The binder covers a largely helical surface of a DprA winged helix domain-containing protein, where leucines and a phenylalanine lie among glutamines and an arginine, flanked by the N-terminal segment and a loop. Structures and binding effects alike are computed here, not measured.

Target sequence: MLKHEDMTTSAACVLETVPLHDWASVSDISTLTGLSAPRCQLLLTQFCLAGLMESRDGDTFFKRCP

Starting antibody Fv, numbered sequentially along each chain: VH: QVQLQQPGTELVNPGASLKMSCKTSGYTFRFNFMHWVKQTPGQGLEWIGAIFTYNSVASYSQKFKGKATLTTDTSSSTAYMQLSSLTSEDSAVYYCARVNDDGEYYWGQGTSVTVSS VL: QIVLTQSPSSLAVSVGEKVTLSCKSSQSLSFENGKNNLLAWYQQKSGRSPKLLLHWGSTRASGVPDRFTGSGSGTDFTLTISSVKAEDLAVYYCQQARQAPLTFGGGTKLEIK

Co-folded model of the target and the binder:
């Protein structure tokens, strides 16, 4: 069976949760979204690779790109 | 079943451009990240870049900026990579790979590119 | 970028032997005090694409046999095959997902005597 929801809900949740005006840690995003920290880290890294977020301190903190 | 289909072999002339496909099935193409990887005997596995299939925003490793261009076609669930100004150093196997929420990568079978002479 | 160094570059063993493969990272791959290690191991058989064996340093991917185990944290990681089978003939790669650009180790070629 096709998995329509592979990343749709989790990805949207993380994208909407990461701030525009301040930096958030993976732990912050995990707490706010209810997703596990490893899943948050993966999504955040992927969003950075796609140019939708930026990171600092070796992918420790994240901020959404305007 | 997740499947990423790539053409098996491409023979191309130096200086030409090549656009290769990665046709997907068995998962939701939209809202996914597609990665591209180059493999050579001397350089091993090298990450080329990734594209978020929803908005077609792509990011590239520095080595491949200007060489590779990543695009998508959501209506056909297909990701593309174009290589420009081909030289013999571009002869390699090129993989597409998609990652799921659990961090598992699903790889295509690879496209073997040979740039003649 | 993060450099992954694998050792040995190749080895040959008999069926049933235990094998230990090393992957060393130029920077820590640990998250949350070593609990989450952003390192994966892949098996690649000749003519095939890489197949994920382990992610998060030690978590087996679906369908991967129990004889494949991962250990280590920080900068030092190990893939262990507890009792090698003939079908384990392959090159094994480690890959980090801690920061872009994603990078791979040079691989360890495992041959079966």
């Amino acid at each position: 069976m096709l998995k329509h929801e592979d990343m749709t809900t989790s990805a949207a949740c993380v994208l909407e949760t990461v701030p525009l005006h301040d930096w958030a840690s993976v732990s912050d995003i995990s707490t706010l979204t209810g997703l596990s920290a490893p899943r948050c880290q993966l999504l955040l890294t992927q969003f950075c690779l796609a140019g939708l977020m930026e990171s600092r301190d070796g992918d420790t903190f994240f901020k959404r790109c305007p | 079943q997740v499947q990423l289909q790539q053409p098996g072999t491409e023979l191309v002339n130096p200086g030409a451009s090549l656009k290769m496909s990665c046709k997907t099935s068995g998962y939701t193409f939209r809202f996914n990240f597609m990665h591209w990887v180059k493999q050579t005997p001397g350089q091993g596995l090298e990450w080329i870049g990734a594209i978020f299939t929803y908005n077609s925003v792509a990011s590239y490793s520095q080595k491949f900026k200007g060489k590779a261009t990543l695009t998508t076609d959501t209506s056909s669930s297909t990701a593309y990579m174009q290589l420009s100004s081909l030289t013999s150093e571009d002869s390699a196997v090129y993989y597409c790979a998609r990652v799921n929420d659990d961090g598992e990568y699903y790889w295509g079978q690879g496209t073997s590119v040979t740039v003649s002479s | 970028q993060i450099v992954l160094t694998q050792s040995p570059s190749s080895l040959a063993v008999s069926v049933g032997e235990k094998v230990t493969l090393s992957c060393k990272s130029s920077q820590s791959l640990s998250f949350e005090n070593g609990k989450n290690n952003l390192l994966a191991w892949y098996q690649q058989k000749s003519g095939r694409s890489p197949k994920l064996l382990l992610h998060w340093g030690s978590t087996r991917a679906s369908g991967v046999p129990d004889r494949f185990t991962g250990s280590g944290s920080g900068t030092d990681f190990t893939l262990t095959i507890s009792s090698v089978k003939a079908e384990d003939l392959a090159v094994y790669y480690c890959q980090q997902a801690r920061q872009a650009p994603l990078t791979f180790g040079g691989g360890t070629k495992l041959e079966i005597k």

## Round 1: Light-chain 36

The replacement is N to D at light-chain position 36, in CDR-L1. The starting design has no reliable pose, so its contacts are unknown. The variant should bind about as avidly as the parent sequence, meaning the best design so far. Its placement is equally uncertain, and the parent stays.

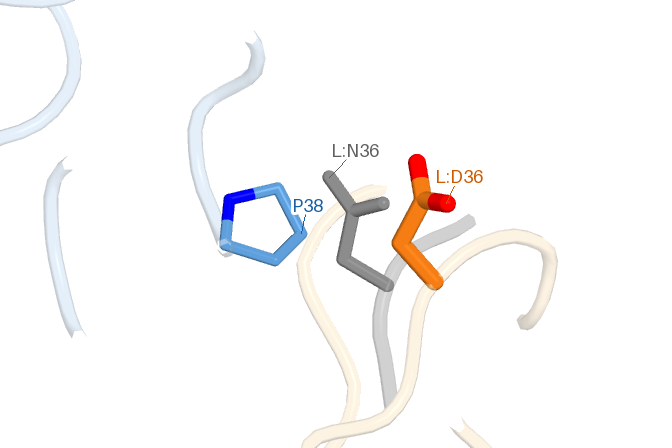
Light-chain N to D at position 36, overlaid near target P38, with old side chains gray, new ones orange and target residues blue. Dashes in these pictures mark polar contacts in a single prediction; the description keeps to bonds found in a majority of the models.

## Round 2: Heavy-chain 59, 99 and 101

The heavy chain takes S to M at position 59 in CDR-H2, plus V to R at 99 and D to N at 101 in CDR-H3. According to the prediction, this more positively charged variant binds worse. No dependable pose explains why, and it is dropped.

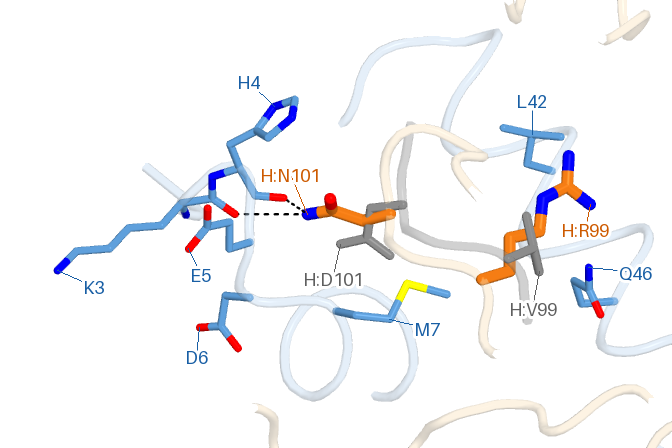
Heavy-chain V to R at 99 and D to N at 101, near target D6, L42 and Q46.

## Round 3: Heavy-chain 59

S to V at heavy-chain position 59 is tried alone. The computed verdict is detrimental, so serine stays. Contacts remain unresolved, but valine and methionine both lack serine's hydroxyl, which may matter.

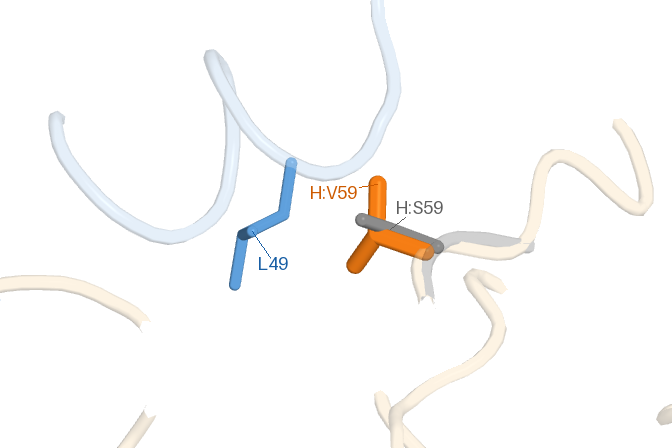
Heavy-chain S to V at 59, overlaid near target L49.

## Round 4: Both chains, four loops

Heavy-chain F to S at position 33 and F to W at 52 accompany light-chain N to L at 36 and Q to K at 99. If these go ahead, the parent sequence is expected to remain the better binder, so it stays. Without a trustworthy pose, the cause is unclear.

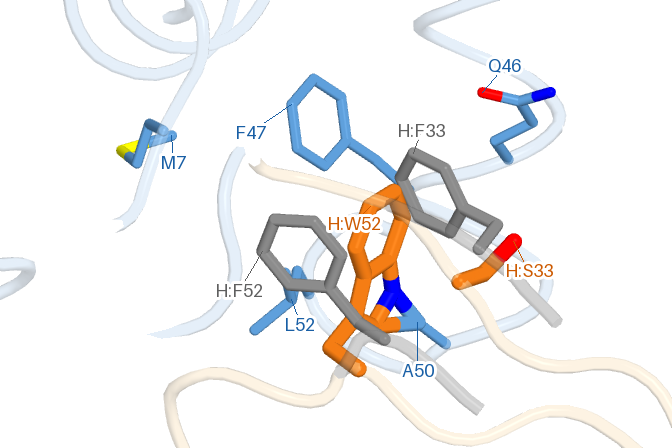
Heavy-chain F to S at 33 and F to W at 52, near target Q46, F47 and A50.

## Round 5: Light-chain 31

F to I at light-chain position 31 exchanges a CDR-L1 ring, its contacts unknown, for a branched aliphatic group. The prediction marks this as affinity-enhancing, and it becomes the parent sequence. A credible pose emerges, with I31 against target V26, A37 and Q41. The smaller hydrophobic side chain probably fits this patch more easily.

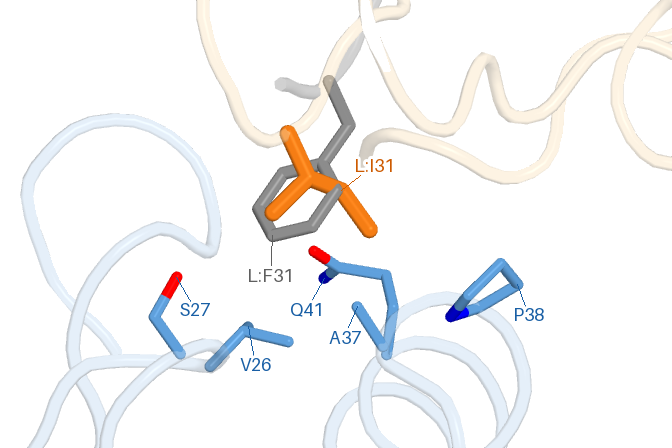
Light-chain F to I at 31, near target V26, A37 and Q41.

## Round 6: Larger side chains

Heavy-chain A to V at position 50 and G to P at 103 alter residues that graze target L49 and L42, respectively. Light-chain L to Y at 38 and A to L at 100 join them; L38 rests against target P38 and Q41, and A100 has a backbone hydrogen bond to target D59.

This binder should bind far less avidly and is discarded. Its pose is uncertain, perhaps through crowding or proline's constraint on the loop.

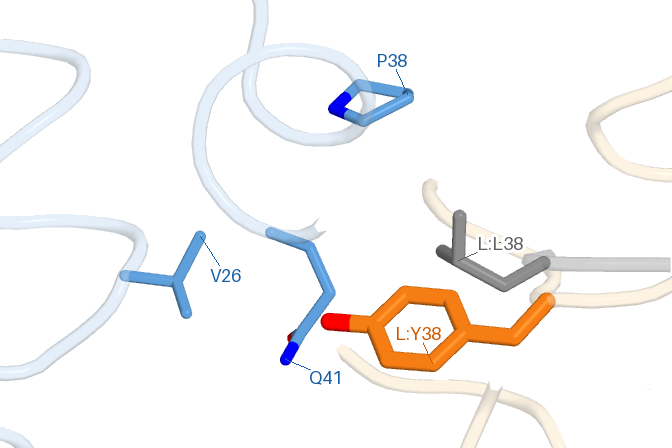
Light-chain L to Y at 38, overlaid near target V26, P38 and Q41.

## Round 7: Heavy-chain 30, 52 and 58

The heavy-chain replacements are R to G at position 30, F to Y at 52 and A to R at 58. R30 meets target D6, F52 covers target A50 and L52, and A58 brushes target L49. Predicted binding is far worse, so the parent stays. No clear pose survives; adding polar groups beside hydrophobic residues may contribute.

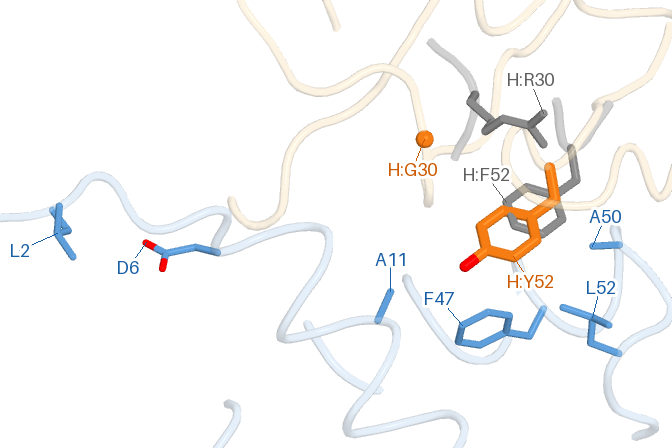
Heavy-chain R to G at 30 and F to Y at 52, near target D6, A50 and L52.

## Round 8: Two replacements per chain

Heavy-chain A to M at position 58 and D to Q at 101 accompany light-chain W to L at 56 and R to Q at 98. A58 grazes target L49 and W56 contacts target P38. D101 hydrogen-bonds to target T8 and R39, and R98 to target G58, D59 and T60.

The modelled effect is roughly neutral, and the parent stays. The pose shifts: M58 and Q98 make backbone hydrogen bonds to target A50 and T45, respectively, Q101 bonds to target D6 and S10, and L56 only skims the surface. Gains plausibly offset losses.

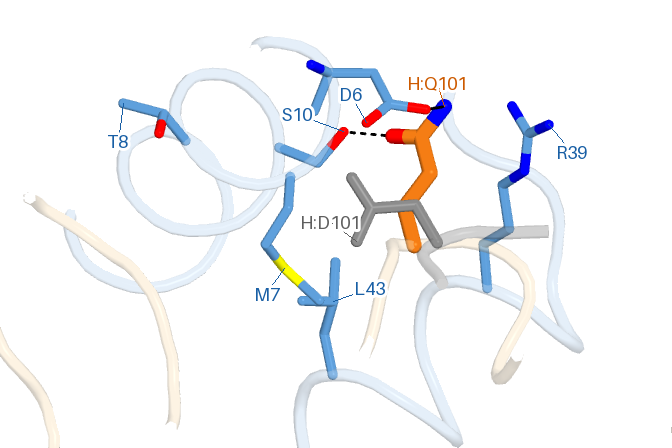
Heavy-chain D to Q at 101, near target D6, S10 and R39.

## Round 9: Two acids and an alanine

Heavy-chain D to G at position 101 joins light-chain E to R at 32 and A to V at 100. D101 hydrogen-bonds to target T8 and R39, E32 to target S27, and A100 to target D59. The parent sequence is expected to remain much the better binder and is kept. The variant cannot be placed reliably; removing acids while adding arginine may suit a surface bearing R39 poorly.

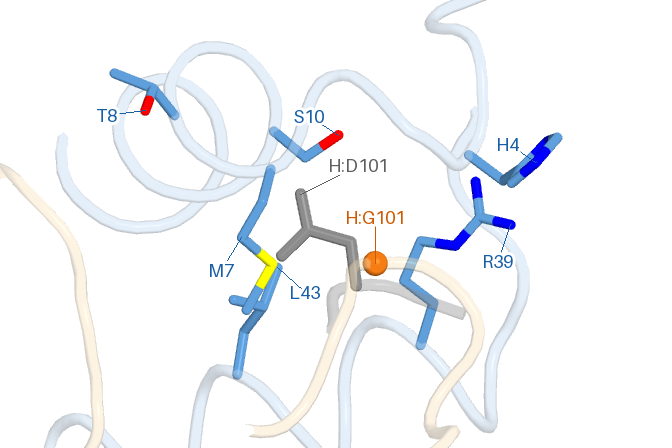
Heavy-chain D to G at 101, near target T8 and R39.

## Round 10: Heavy-chain 30, 31 and 103

The heavy chain takes R to Y at position 30, F to T at 31 and G to A at 103. R30 and F31 lean on target D6, F31 also on M7, and G103 grazes target L42. The set is predicted to lower affinity and is dropped. Y30 finds no lasting partner, T31 only brushes target M7 and T8, and A103 still grazes L42. Thinner CDR-H1 packing is a likely cause.

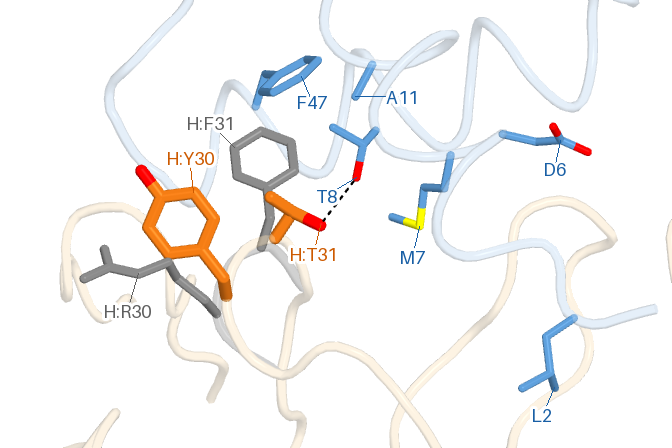
Heavy-chain R to Y at 30 and F to T at 31, near target D6, M7 and T8.

## Round 11: Within CDR-H3

Heavy-chain D to E at position 101 comes with G to A at 103 and E to L at 104. D101 bonds to target T8 and R39, G103 skims target L42, and E104 has no stable contact. The variant should bind far more avidly, and all three replacements carry forward.

E101 lies against target R39 and forms a salt bridge, while A103 and L104 gain no contacts. Glutamate's longer reach is a plausible explanation, though no variant isolates it.

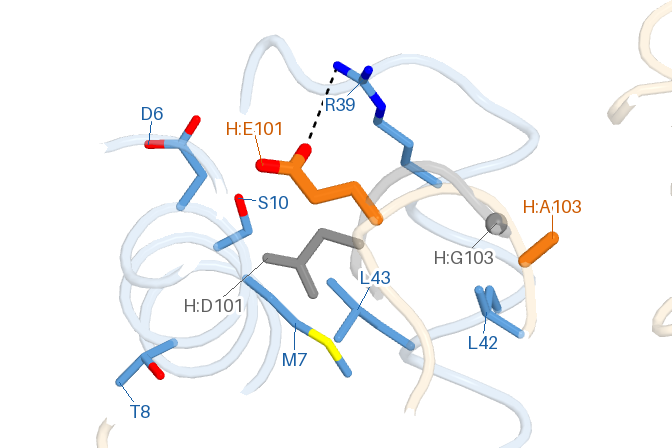
Heavy-chain D to E at 101 and G to A at 103, near target R39 and L42.

## Round 12: Smaller side chains

Heavy-chain F to L at positions 33 and 52 and Y to F at 106 accompany light-chain A to G at 97. F33 contacts target Q46, F47 and A50, and F52 target A50 and L52. Y106 has no consistent partner, while A97 grazes target Q41, L42 and T45.

According to the prediction, this variant binds better, and it becomes the parent sequence. Heavy-chain L33 meets target Q46 and L49, heavy-chain L52 keeps target A50, and heavy-chain F29 gains target D6, M7 and T8. Smaller residues may let the loops settle closer. The E101 salt bridge disappears, so it seems dispensable here.

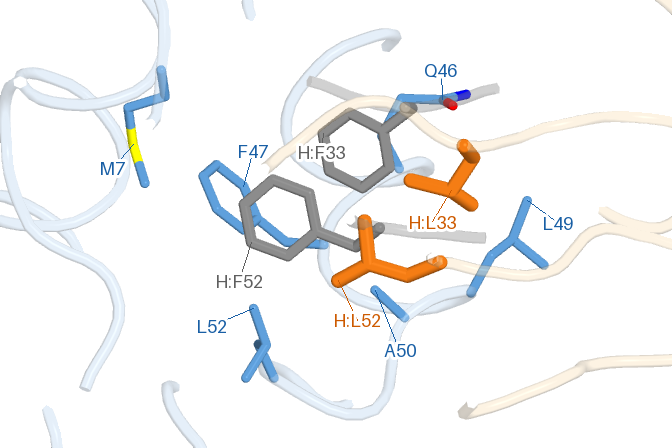
Heavy-chain F to L at 33 and 52, near target Q46, L49 and A50.

## Round 13: Heavy-chain 52, 55 and 102

The heavy-chain replacements are L to W at position 52, N to V at 55 and D to M at 102. L52 touches target A50, N55 hydrogen-bonds to that residue's backbone, and D102 forms a salt bridge with target R39. The computed verdict is strongly detrimental, and the parent stays. The pose becomes unreliable, possibly from added bulk and lost polar partners.

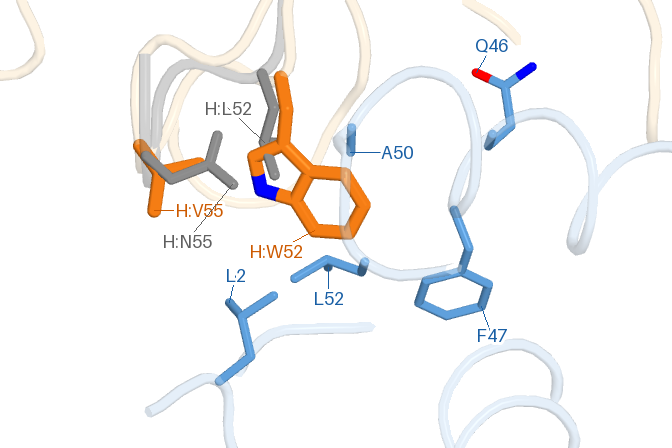
Heavy-chain L to W at 52 and N to V at 55, overlaid near target A50 and L52.

## Round 14: Heavy-chain 33

L to H at heavy-chain position 33 changes a CDR-H1 residue nestled against target Q46 and L49. If it goes ahead, the parent sequence is predicted to be by far the better binder, so leucine stays. No convincing pose remains. Since phenylalanine also fits here, histidine's polarity is a likelier problem than its ring.

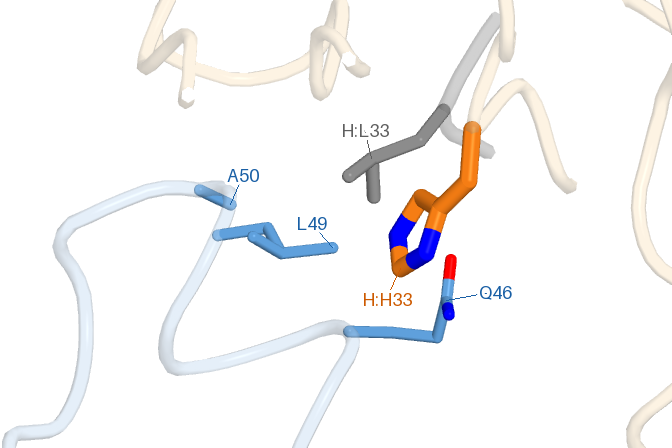
Heavy-chain L to H at 33, overlaid near target Q46, L49 and A50.

## Round 15: Heavy-chain 54, 55 and 102

The heavy chain takes Y to F at position 54, N to A at 55 and D to G at 102. Y54 lies against target M1 and L2 and hydrogen-bonds to their backbone; N55 and D102 hold target A50 and R39. The set is modelled as sharply affinity-lowering and is dropped. Each replacement removes a bonding group, which together may explain why no firm pose emerges.

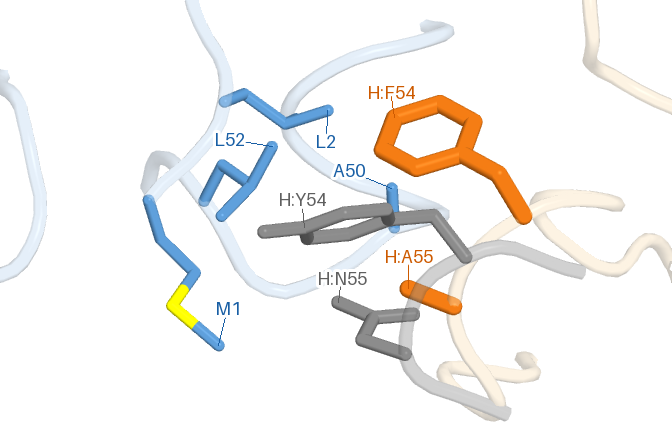
Heavy-chain Y to F at 54 and N to A at 55, overlaid near target M1, L2 and A50.

## Round 16: Light-chain 36 again

N to S at light-chain position 36 shortens a residue touching target A37 and P38. The variant should bind about as avidly as the parent sequence, which is kept. S36 retains only P38, and neighboring CDR-L1 residues trade contacts, suggesting that the loop can adjust.

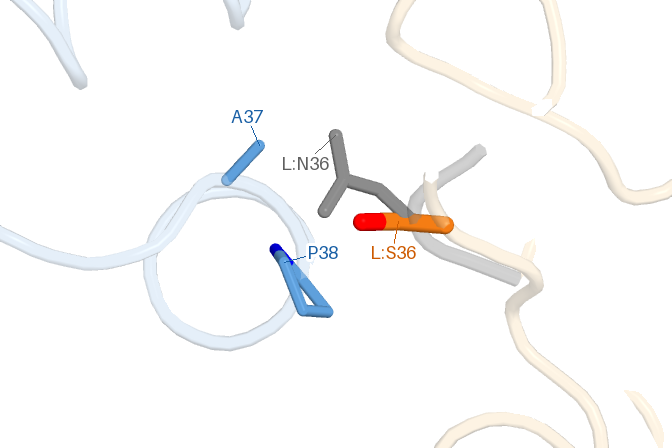
Light-chain N to S at 36, near target A37 and P38.

## What the target wants

The best design comes from round 12 and includes the replacements from rounds 5 and 11. It is predicted to bind far better than the start, with a confidently modelled interface.

Final sequence: VH: QVQLQQPGTELVNPGASLKMSCKTSGYTFRFNLMHWVKQTPGQGLEWIGAILTYNSVASYSQKFKGKATLTTDTSSSTAYMQLSSLTSEDSAVYYCARVNEDALYFWGQGTSVTVSS VL: QIVLTQSPSSLAVSVGEKVTLSCKSSQSLSIENGKNNLLAWYQQKSGRSPKLLLHWGSTRASGVPDRFTGSGSGTDFTLTISSVKAEDLAVYYCQQGRQAPLTFGGGTKLEIK

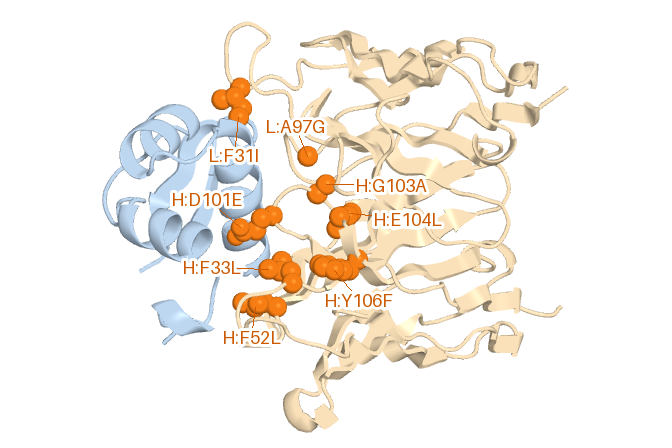
The final complex, with the target pale blue, the binder pale orange and side chains changed from the start as orange spheres.

The predictions favor medium-sized hydrophobic side chains: light-chain I31 against target V26 and A37, and heavy-chain L33 and L52 along target Q46, L49 and A50. Single replacements support the first two. Heavy-chain F29, R30 and aromatic F31 cover the target's N-terminal segment.

Around this packing, they favor acids at heavy-chain 101 and 102 facing target R39, and hydrogen-bond donors for the target's backbone at heavy-chain Y54, N55 and S59. Apart from S59, that evidence comes from grouped replacements. Light-chain R98 bonds to target G58 through T60 but, like light-chain N36, appears more forgiving.

The predictions disfavor histidine at heavy-chain 33 and valine at 59. Less certainly, they argue against tryptophan or tyrosine at heavy-chain 52, shrinking heavy-chain F31, and stripping the acids that face target R39.